How does an antibody hold a surface that mixes acidic side chains, exposed loop backbone and greasy patches? Carboxylates invite positive charge, backbone needs well-aimed hydrogen bonds, and nonpolar groups need cover from water. This site on the ribosomal silencing factor RsfS, from Tissierellia bacterium, presents all three.

Target sequence: MNSNDIARLMMKKLKERQGEDLLAYDISTASLGADVLVIATGRNTRHASALADELAELGRDSGLTLASREGRASGGWILLDFESIIVNVLDPQNRDYYALERLWKEYPLLDESSQY

Starting antibody Fv: VH: QVQLQQSDAELVKPGASVKISCKASGYTFTNRAYHWVKQKPEQGLEWIGYIKLSKGEIKYNEKFKGKATLTADKSSSTAYMQLNSLTSEDSAVYFCKMGRKQYWGQGTTLTVSS VL: DIVMTQSQKFMSTSLGNRVSVTCKASQNGIFEIAWFQQKPGQSPKTLIYSFNWRQSGVPDRFTGSGSGTDFTLTINNVQSEDLAEYFCQQTLYFPLTFGGGTKLEIK

Predicted structure:
């Protein structure tokens, strides 16, 4: 299963677990080294953490190595580094403040026709 | 723990070619980008290019096109940079740097002397 | 190409002080910034990546910040082992470009 397929599974899991504002960018041409960047919003810090836990498990079950799990001191931004896939799960305040999609808007969405 | 081990220092004549290696350990090689960086004494750092094997992408700084050729061997988790048509301007320390968190190799000193 | 300018080549400080190493990008929107420390005779070491994320094993007295075109590496409570040269790099647009470096001396 390639990075795009695994990221699509992650997006499906996020939707099933009530994640909001789901985006997956194809960043394979960026210097970051990953193929896909996923951005999701949890309703609060506890929900964001639960989403991240689910994705950590899904990534492991899909054969990815979780290279790191990183968090801001506030607990409202969790980053999962699966090497080929970078996942960002934020609470609503941090999602709006950092507006990560502004950085990556020049890169195509993984599935522009997909409803997430 | 991620470690990048580069090949030993090289002393070569002008006009020759050299191939510098960067072996990753403690990590699966196929899912990361490897960058190469040049540092001359008392000068800044220059980005040469990167190779990313998951989608077969290689990018070069225009300044180094034709000078550097990037390759990799997935089975040995090793990235390579070949430098061609060497001159004294190519004498430098060359680093590999890997991943989003940007782990650095120890550097390979290249001396091109007539 | 995006030019990264570190206007101060040398800085001098005392133990325990706060010091700020600055880096200016030639255009706005450059939020993929890394900061590296290089001690004499050693390879660079990543302190900060992706703007303000601290590398594993780096003390929390190192922080990255900035807005617009101006980016800062702040070193609080400077220690003797912080004697080094500090480089910024933008990692967003090709070709990737480094600042010229800032050497920190400790009195």
């Amino acid at each position: 299963m390639n990075s795009n397929d695994i990221a699509r599974l992650m997006m499906k899991k996020l939707k099933e677990r009530q994640g909001e504002d789901l985006l997956a960018y194809d960043i394979s041409t960026a210097s970051l080294g990953a193929d896909v960047l996923v951005i999701a919003t949890g309703r609060n810090t506890r929900h964001a953490s639960a989403l991240a836990d689910e994705l950590a498990e899904l990534g492991r079950d899909s054969g990815l190595t979780l290279a790191s799990r990183e968090g801001r001191a506030s607990g409202g931004w969790i980053l999962l580094d699966f090497e080929s896939i970078i996942v960002n799960v934020l609470d609503p305040q941090n999602r709006d403040y950092y507006a990560l999609e502004r950085l990556w808007k020049e890169y195509p969405l993984l599935d522009e026709s997909s409803q997430y | 723990q991620v470690q990048l081990q580069q090949s030993d220092a090289e002393l070569v004549k002008p006009g020759a070619s050299v191939k510098i290696s960067c072996k990753a350990s403690g990590y699966t090689f196929t899912n990361r980008a490897y960058h190469w960086v040049k540092q001359k004494p008392e000068q800044g750092l220059e980005w040469i290019g990167y190779i990313k094997l998951s989608k077969g992408e290689i990018k070069y700084n225009e300044k180094f096109k034709g000078k550097a050729t990037l390759t990799a061997d997935k089975s040995s988790s090793t990235a390579y940079m070949q430098l061609n048509s060497l001159t004294s301007e190519d004498s430098a320390v060359y680093f590999c740097k890997m991943g989003r968190k940007q782990y650095w190799g120890q550097g390979t000193t290249l001396t091109v002397s007539s | 190409d995006i030019v990264m300018t570190q206007s101060q080549k040398f800085m001098s400080t005392s133990l325990g002080n706060r010091v700020s190493v600055t880096c200016k990008a030639s255009q706005n929107g450059i939020f993929e910034i890394a900061w590296f420390q290089q001690k004499p005779g050693q390879s660079p070491k990543t302190l900060i990546y992706s703007f303000n994320w601290r590398q594993s094993g780096v003390p929390d007295r190192f922080t990255g910040s900035g807005s617009g075109t101006d980016f800062t590496l702040t070193i609080n409570n400077v220690q003797s082992e912080d004697l080094a040269e500090y480089f910024c790099q933008q990692t967003l647009y090709f070709p990737l470009t480094f600042g010229g470096g800032t050497k920190l001396e400790i009195k």

All structures and binding effects here are computed, not measured. H: and L: mark the antibody's heavy and light chains, each numbered sequentially, and unprefixed residues are the target's. Each trial mutates the parent, the best design so far.

## Trial 1

Is L:W53→Y/L:L92→Y predicted to be tolerated without loss of affinity? No, predicted affinity drops. In the parent, L:W53 of CDR-L2 lies across E70, G71, W77 and L79, while L:L92 of CDR-L3 only grazes L103 and Y107. The variant cannot be placed reliably. A smaller ring may cover the W77 patch less well, but either mutation could be responsible.

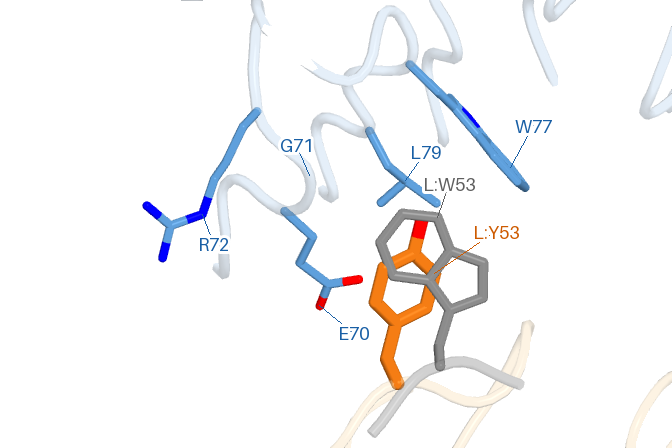
L:W53→Y beside E70, G71, W77 and L79, with the old side chain gray, the new one orange and target residues blue. Throughout, dashed lines are the polar contacts of just the one model drawn; a bond that most other predictions lack is treated as absent in the text.

## Trial 2

If H:N31→K/H:K52→R/L:E32→L were adopted, would it be worth keeping? Yes, predicted binding improves, and this becomes the parent. H:K31 in CDR-H1 meets E83, whereas asparagine met S84. H:R52 in CDR-H2 retains the D35 salt bridge and the hydrogen bond to G33's backbone. L:L32 in CDR-L1 replaces a carboxylate against W104 with hydrocarbon against the target's L32 and L103, plausibly a better match.

The pose shifts, and H:R100 trades its E70 salt bridge for hydrogen bonds to the L32 and E83 backbone. The credit belongs to the set.

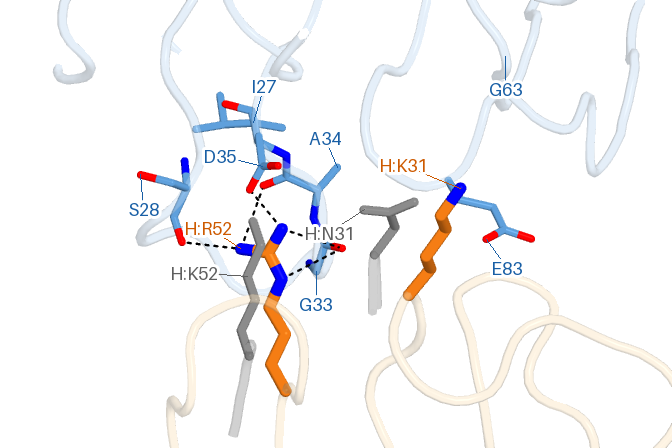
H:K52→R and H:N31→K with G33, A34, D35 and E83.

## Trial 3

Would H:R52→K/H:K55→N/H:K101→H strengthen the grip? No, the predicted grip is far weaker. The parent's H:R52 and H:K55 pair with D35, and H:K101 in CDR-H3 pairs with E70. Asparagine is neutral and histidine mostly so, which suggests lost charge pairing, though no dependable structure emerges to confirm it.

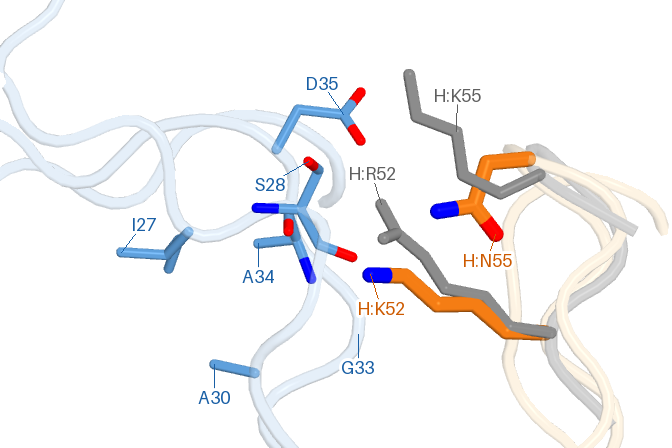
H:R52→K and H:K55→N laid onto the parent's pose, near G33, A34 and D35.

## Trial 4

What's the likely effect of H:K55→D/H:R100→K/L:W53→F? Likely a large loss in binding, with the pose left uncertain. Aspartate puts negative charge where lysine paired with D35. H:R100 in CDR-H3 pairs with D81 and bonds to the backbone of L32, G33 and E83, a network lysine could struggle to reproduce. Phenylalanine also shrinks the ring over W77. Any of these could contribute.

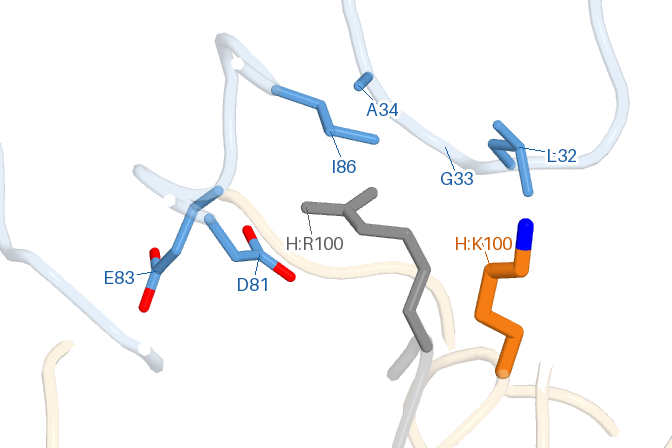
H:R100→K laid onto the parent's pose, among L32, G33, D81, E83 and I86.

## Trial 5

Would H:R52→K/L:W53→F/L:T91→E make the binder better? Probably not; it looks far worse, and its placement is unresolved. L:T91 in CDR-L3 makes a backbone hydrogen bond with S31, where a longer, charged side chain may fit poorly. That possibility cannot be separated from the changes facing D35 and W77.

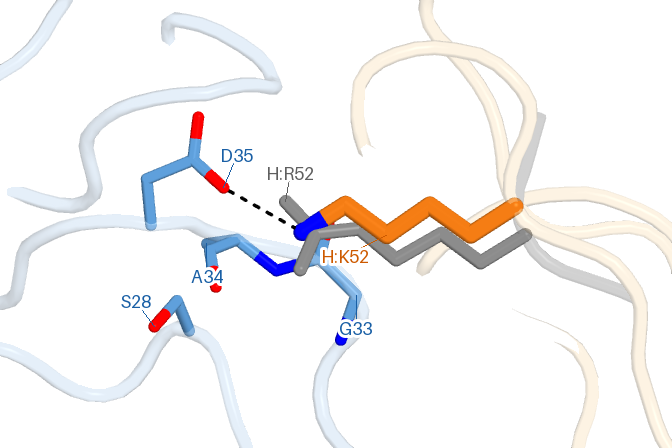
H:R52→K near S28, G33, A34 and D35.

## Trial 6

Is H:R32→N/L:L92→M expected to leave affinity intact? No, predicted affinity falls sharply. Asparagine cannot make the salt bridge to E83 that H:R32 forms in the starting design. L:L92 now rests against W104 and bonds to S31 through backbone, and methionine is a more flexible substitute. Without a credible pose, the cause stays open.

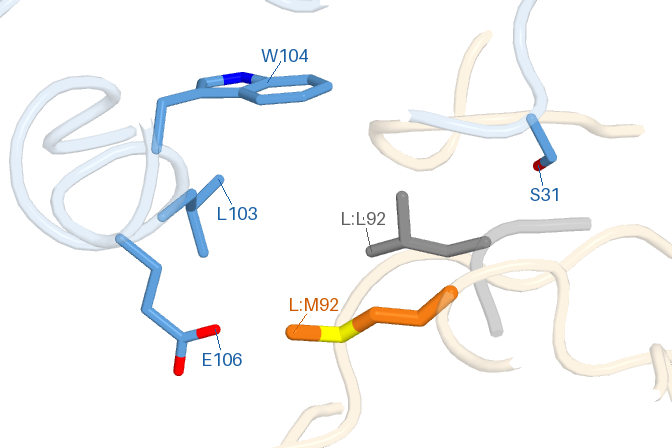
L:L92→M near S31, L103 and W104.

## Trial 7

Would H:Y50→F/L:I30→V be worth keeping? Not especially; predicted binding barely changes, and the parent stays. H:Y50 only brushes A30 and S31, while L:I30 leans on R102 and L103. Neither replacement keeps a consistent contact, but neighboring L:F31 settles against L103 and W104, perhaps compensating.

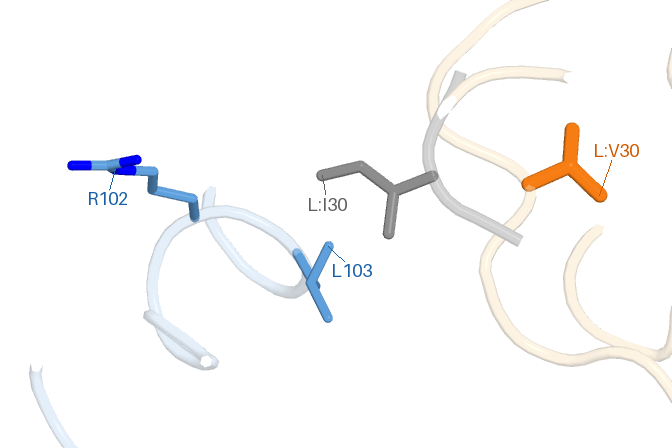
L:I30→V beside R102 and L103.

## Trial 8

Would H:R52→Q/L:T91→S tighten the hold on the target? No, predicted binding stays roughly level, so neither is adopted. Serine preserves the backbone hydrogen bond to S31. Glutamine gives up the D35 salt bridge and G33 hydrogen bond, only skimming the loop. The pose shifts, bringing H:K55 against G33 and L:F31 against L103 and W104. Arginine at H:52 thus appears dispensable in this arrangement.

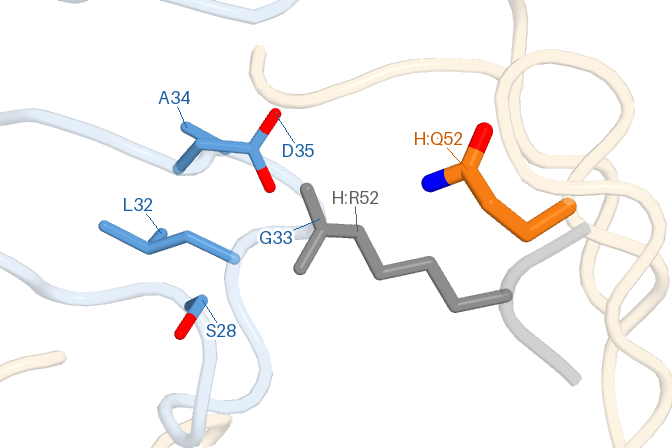
H:R52→Q beside L32, G33, A34 and D35.

## Trial 9

What should be expected from H:R32→N/L:W53→F? Likely a large loss in binding, with no settled pose. The pair removes a positive charge near E83 and trims the ring spanning E70, G71, W77 and L79. Both mutations have appeared in earlier losing sets, but neither has been tested alone.

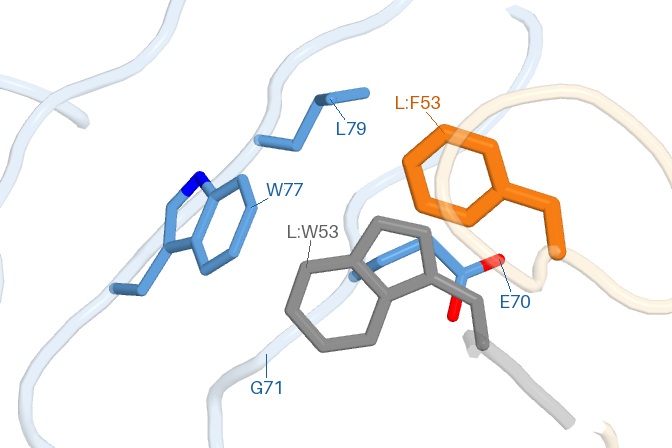
L:W53→F with E70, G71, W77 and L79.

## Trial 10

Would H:R52→G/H:R100→Q/L:F51→Y improve the binder? Probably not; it looks much worse and cannot be positioned with confidence. The heavy-chain mutations remove partners for both D35 and D81. Tyrosine adds a hydroxyl where L:F51 in CDR-L2 meets W77, L79, L100 and L103, possibly a poor setting for a polar group. The individual costs are unknown.

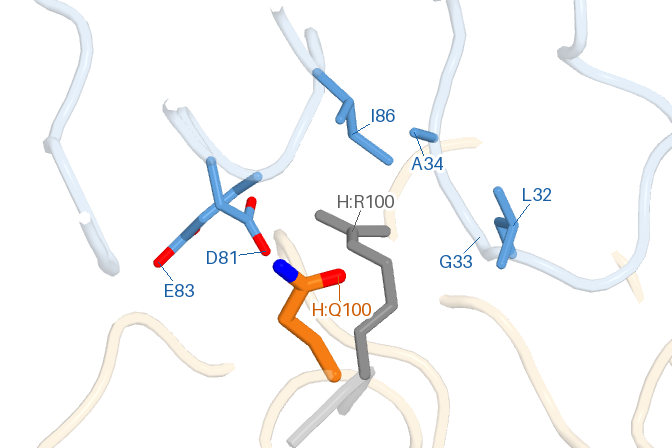
H:R100→Q laid onto the parent's pose, near L32, G33, D81 and E83.

## Trial 11

Is H:K55→R/L:I30→P tolerated without a predicted loss of affinity? Yes, modelled affinity even improves, making this the new parent. Arginine keeps the D35 salt bridge and also lies against that residue. Proline retains contact with L103, though not R102, and may stiffen CDR-L1. Elsewhere, L:F51 gains a backbone hydrogen bond with R72, which L:W53 now touches too. Either mutation could drive the gain.

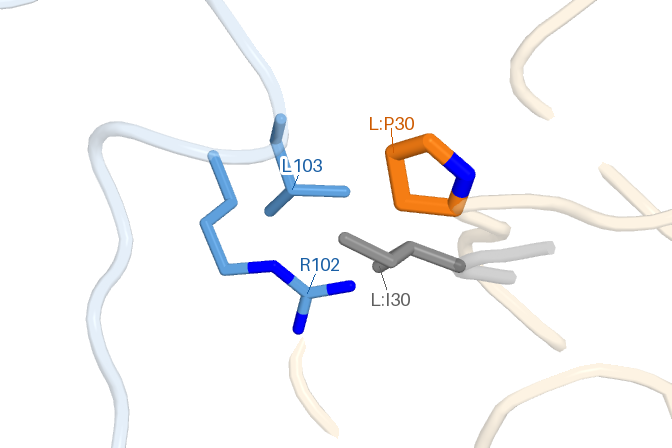
L:I30→P next to R102 and L103.

## Trial 12

If H:R52→K were adopted alone, would it be worth keeping? No, predicted binding declines. Lysine still pairs with D35, but bonds to the S28 and A34 backbone instead of G33. H:R100 also loses its G33 bond, and H:K31 leaves E83, although new hydrogen bonds form elsewhere. Charge alone apparently does not set this position's value. Since glutamine was tolerated in trial 8, arginine's advantage may depend on the surrounding arrangement.

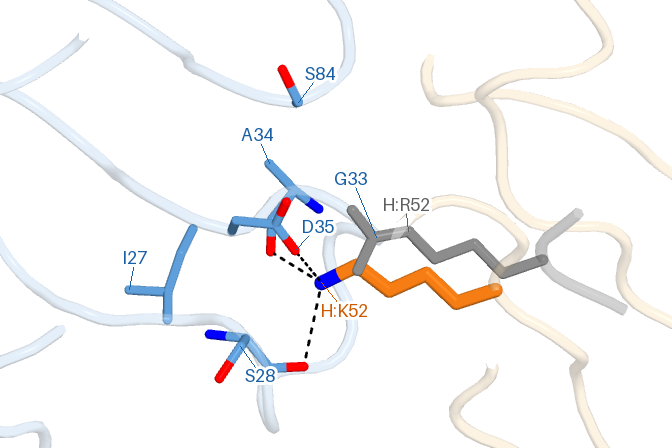
H:R52→K with S28, G33, A34 and D35.

## Trial 13

Would H:R52→L/L:L32→I/L:F94→Y strengthen the grip? No, the modelled grip weakens. H:L52 touches G33 but forfeits the hydrogen bond and salt bridge, and H:R100 again loses its G33 bond. L:I32 slips from L103 and scarcely reaches the target's L32, while L:Y94 keeps S31 but loses A30. H:R55 gains contacts with S28 and G33, apparently too little to compensate.

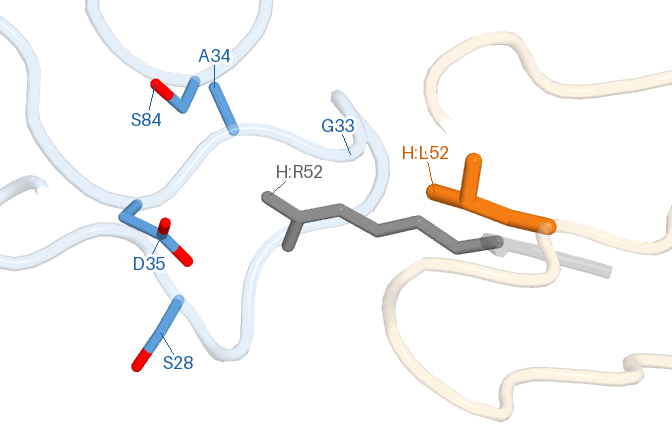
H:R52→L near S28, G33, A34 and D35.

## Trial 14

What's the likely effect of L:L96→F? Likely a loss in binding. This CDR-L3 leucine hardly reaches S31, whereas phenylalanine presses against it. H:R52 gains a bond to S28's backbone, but L:L32 loses contact with the target's L32. Extra bulk may displace the loop, though the contacts do not clearly explain the loss.

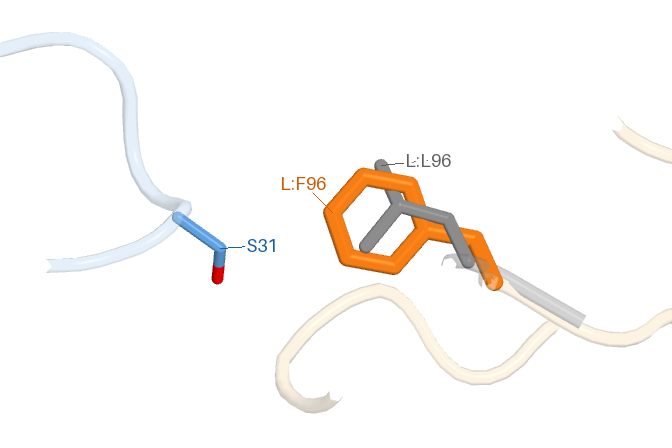
L:L96→F beside S31.

## Trial 15

Would L:N52→I make the binder better? Probably, yes, and it is carried forward. Asparagine's backbone hydrogen bond with R72 gives way to isoleucine lying against W77. L:F51 moves from W77 to Y98 and loses its own R72 bond, while H:R32 no longer rests on E83. Nonpolar cover for these aromatic residues plausibly outweighs the lost contacts.

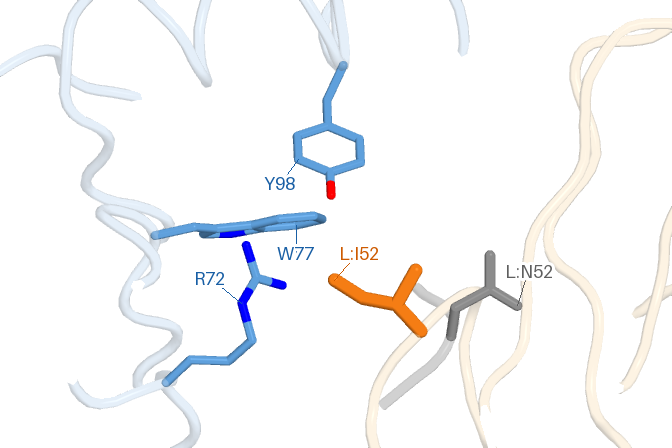
L:N52→I with R72, W77 and Y98.

## What the target asks for

The best design comes from trial 15 and is predicted to bind far better than the start, with a confidently modelled interface. It carries H:N31→K/H:K52→R/H:K55→R/L:I30→P/L:E32→L/L:N52→I.

Final sequence: VH: QVQLQQSDAELVKPGASVKISCKASGYTFTKRAYHWVKQKPEQGLEWIGYIRLSRGEIKYNEKFKGKATLTADKSSSTAYMQLNSLTSEDSAVYFCKMGRKQYWGQGTTLTVSS VL: DIVMTQSQKFMSTSLGNRVSVTCKASQNGPFLIAWFQQKPGQSPKTLIYSFIWRQSGVPDRFTGSGSGTDFTLTINNVQSEDLAEYFCQQTLYFPLTFGGGTKLEIK

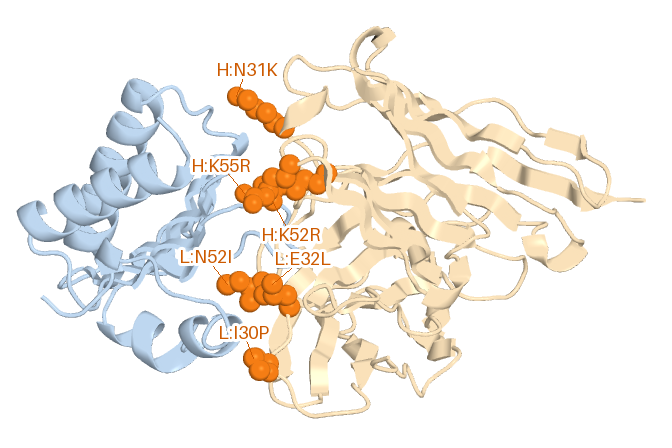
The final complex, with the target pale blue, the binder pale orange and side chains that differ from the start as orange spheres.

The predictions favor a positively charged heavy chain: H:R52 and H:R55 at D35, H:K101 at E70, H:K31 near E83, and H:R100 pairing with D81 while bonding to loop backbone. At H:52, arginine is preferred to lysine.

On the light chain they favor nonpolar side chains: L:I52 and L:W53 over W77, L:F51 at Y98, and L:P30, L:L32 and L:L92 along L103 and W104. L:T91 and L:L92 also hold S31 through backbone.

They disfavor phenylalanine at L:96. Shrinking L:W53, replacing H:R32 or H:R100, and putting acids at H:55 or L:91 also look risky, although those changes were only tried in combinations.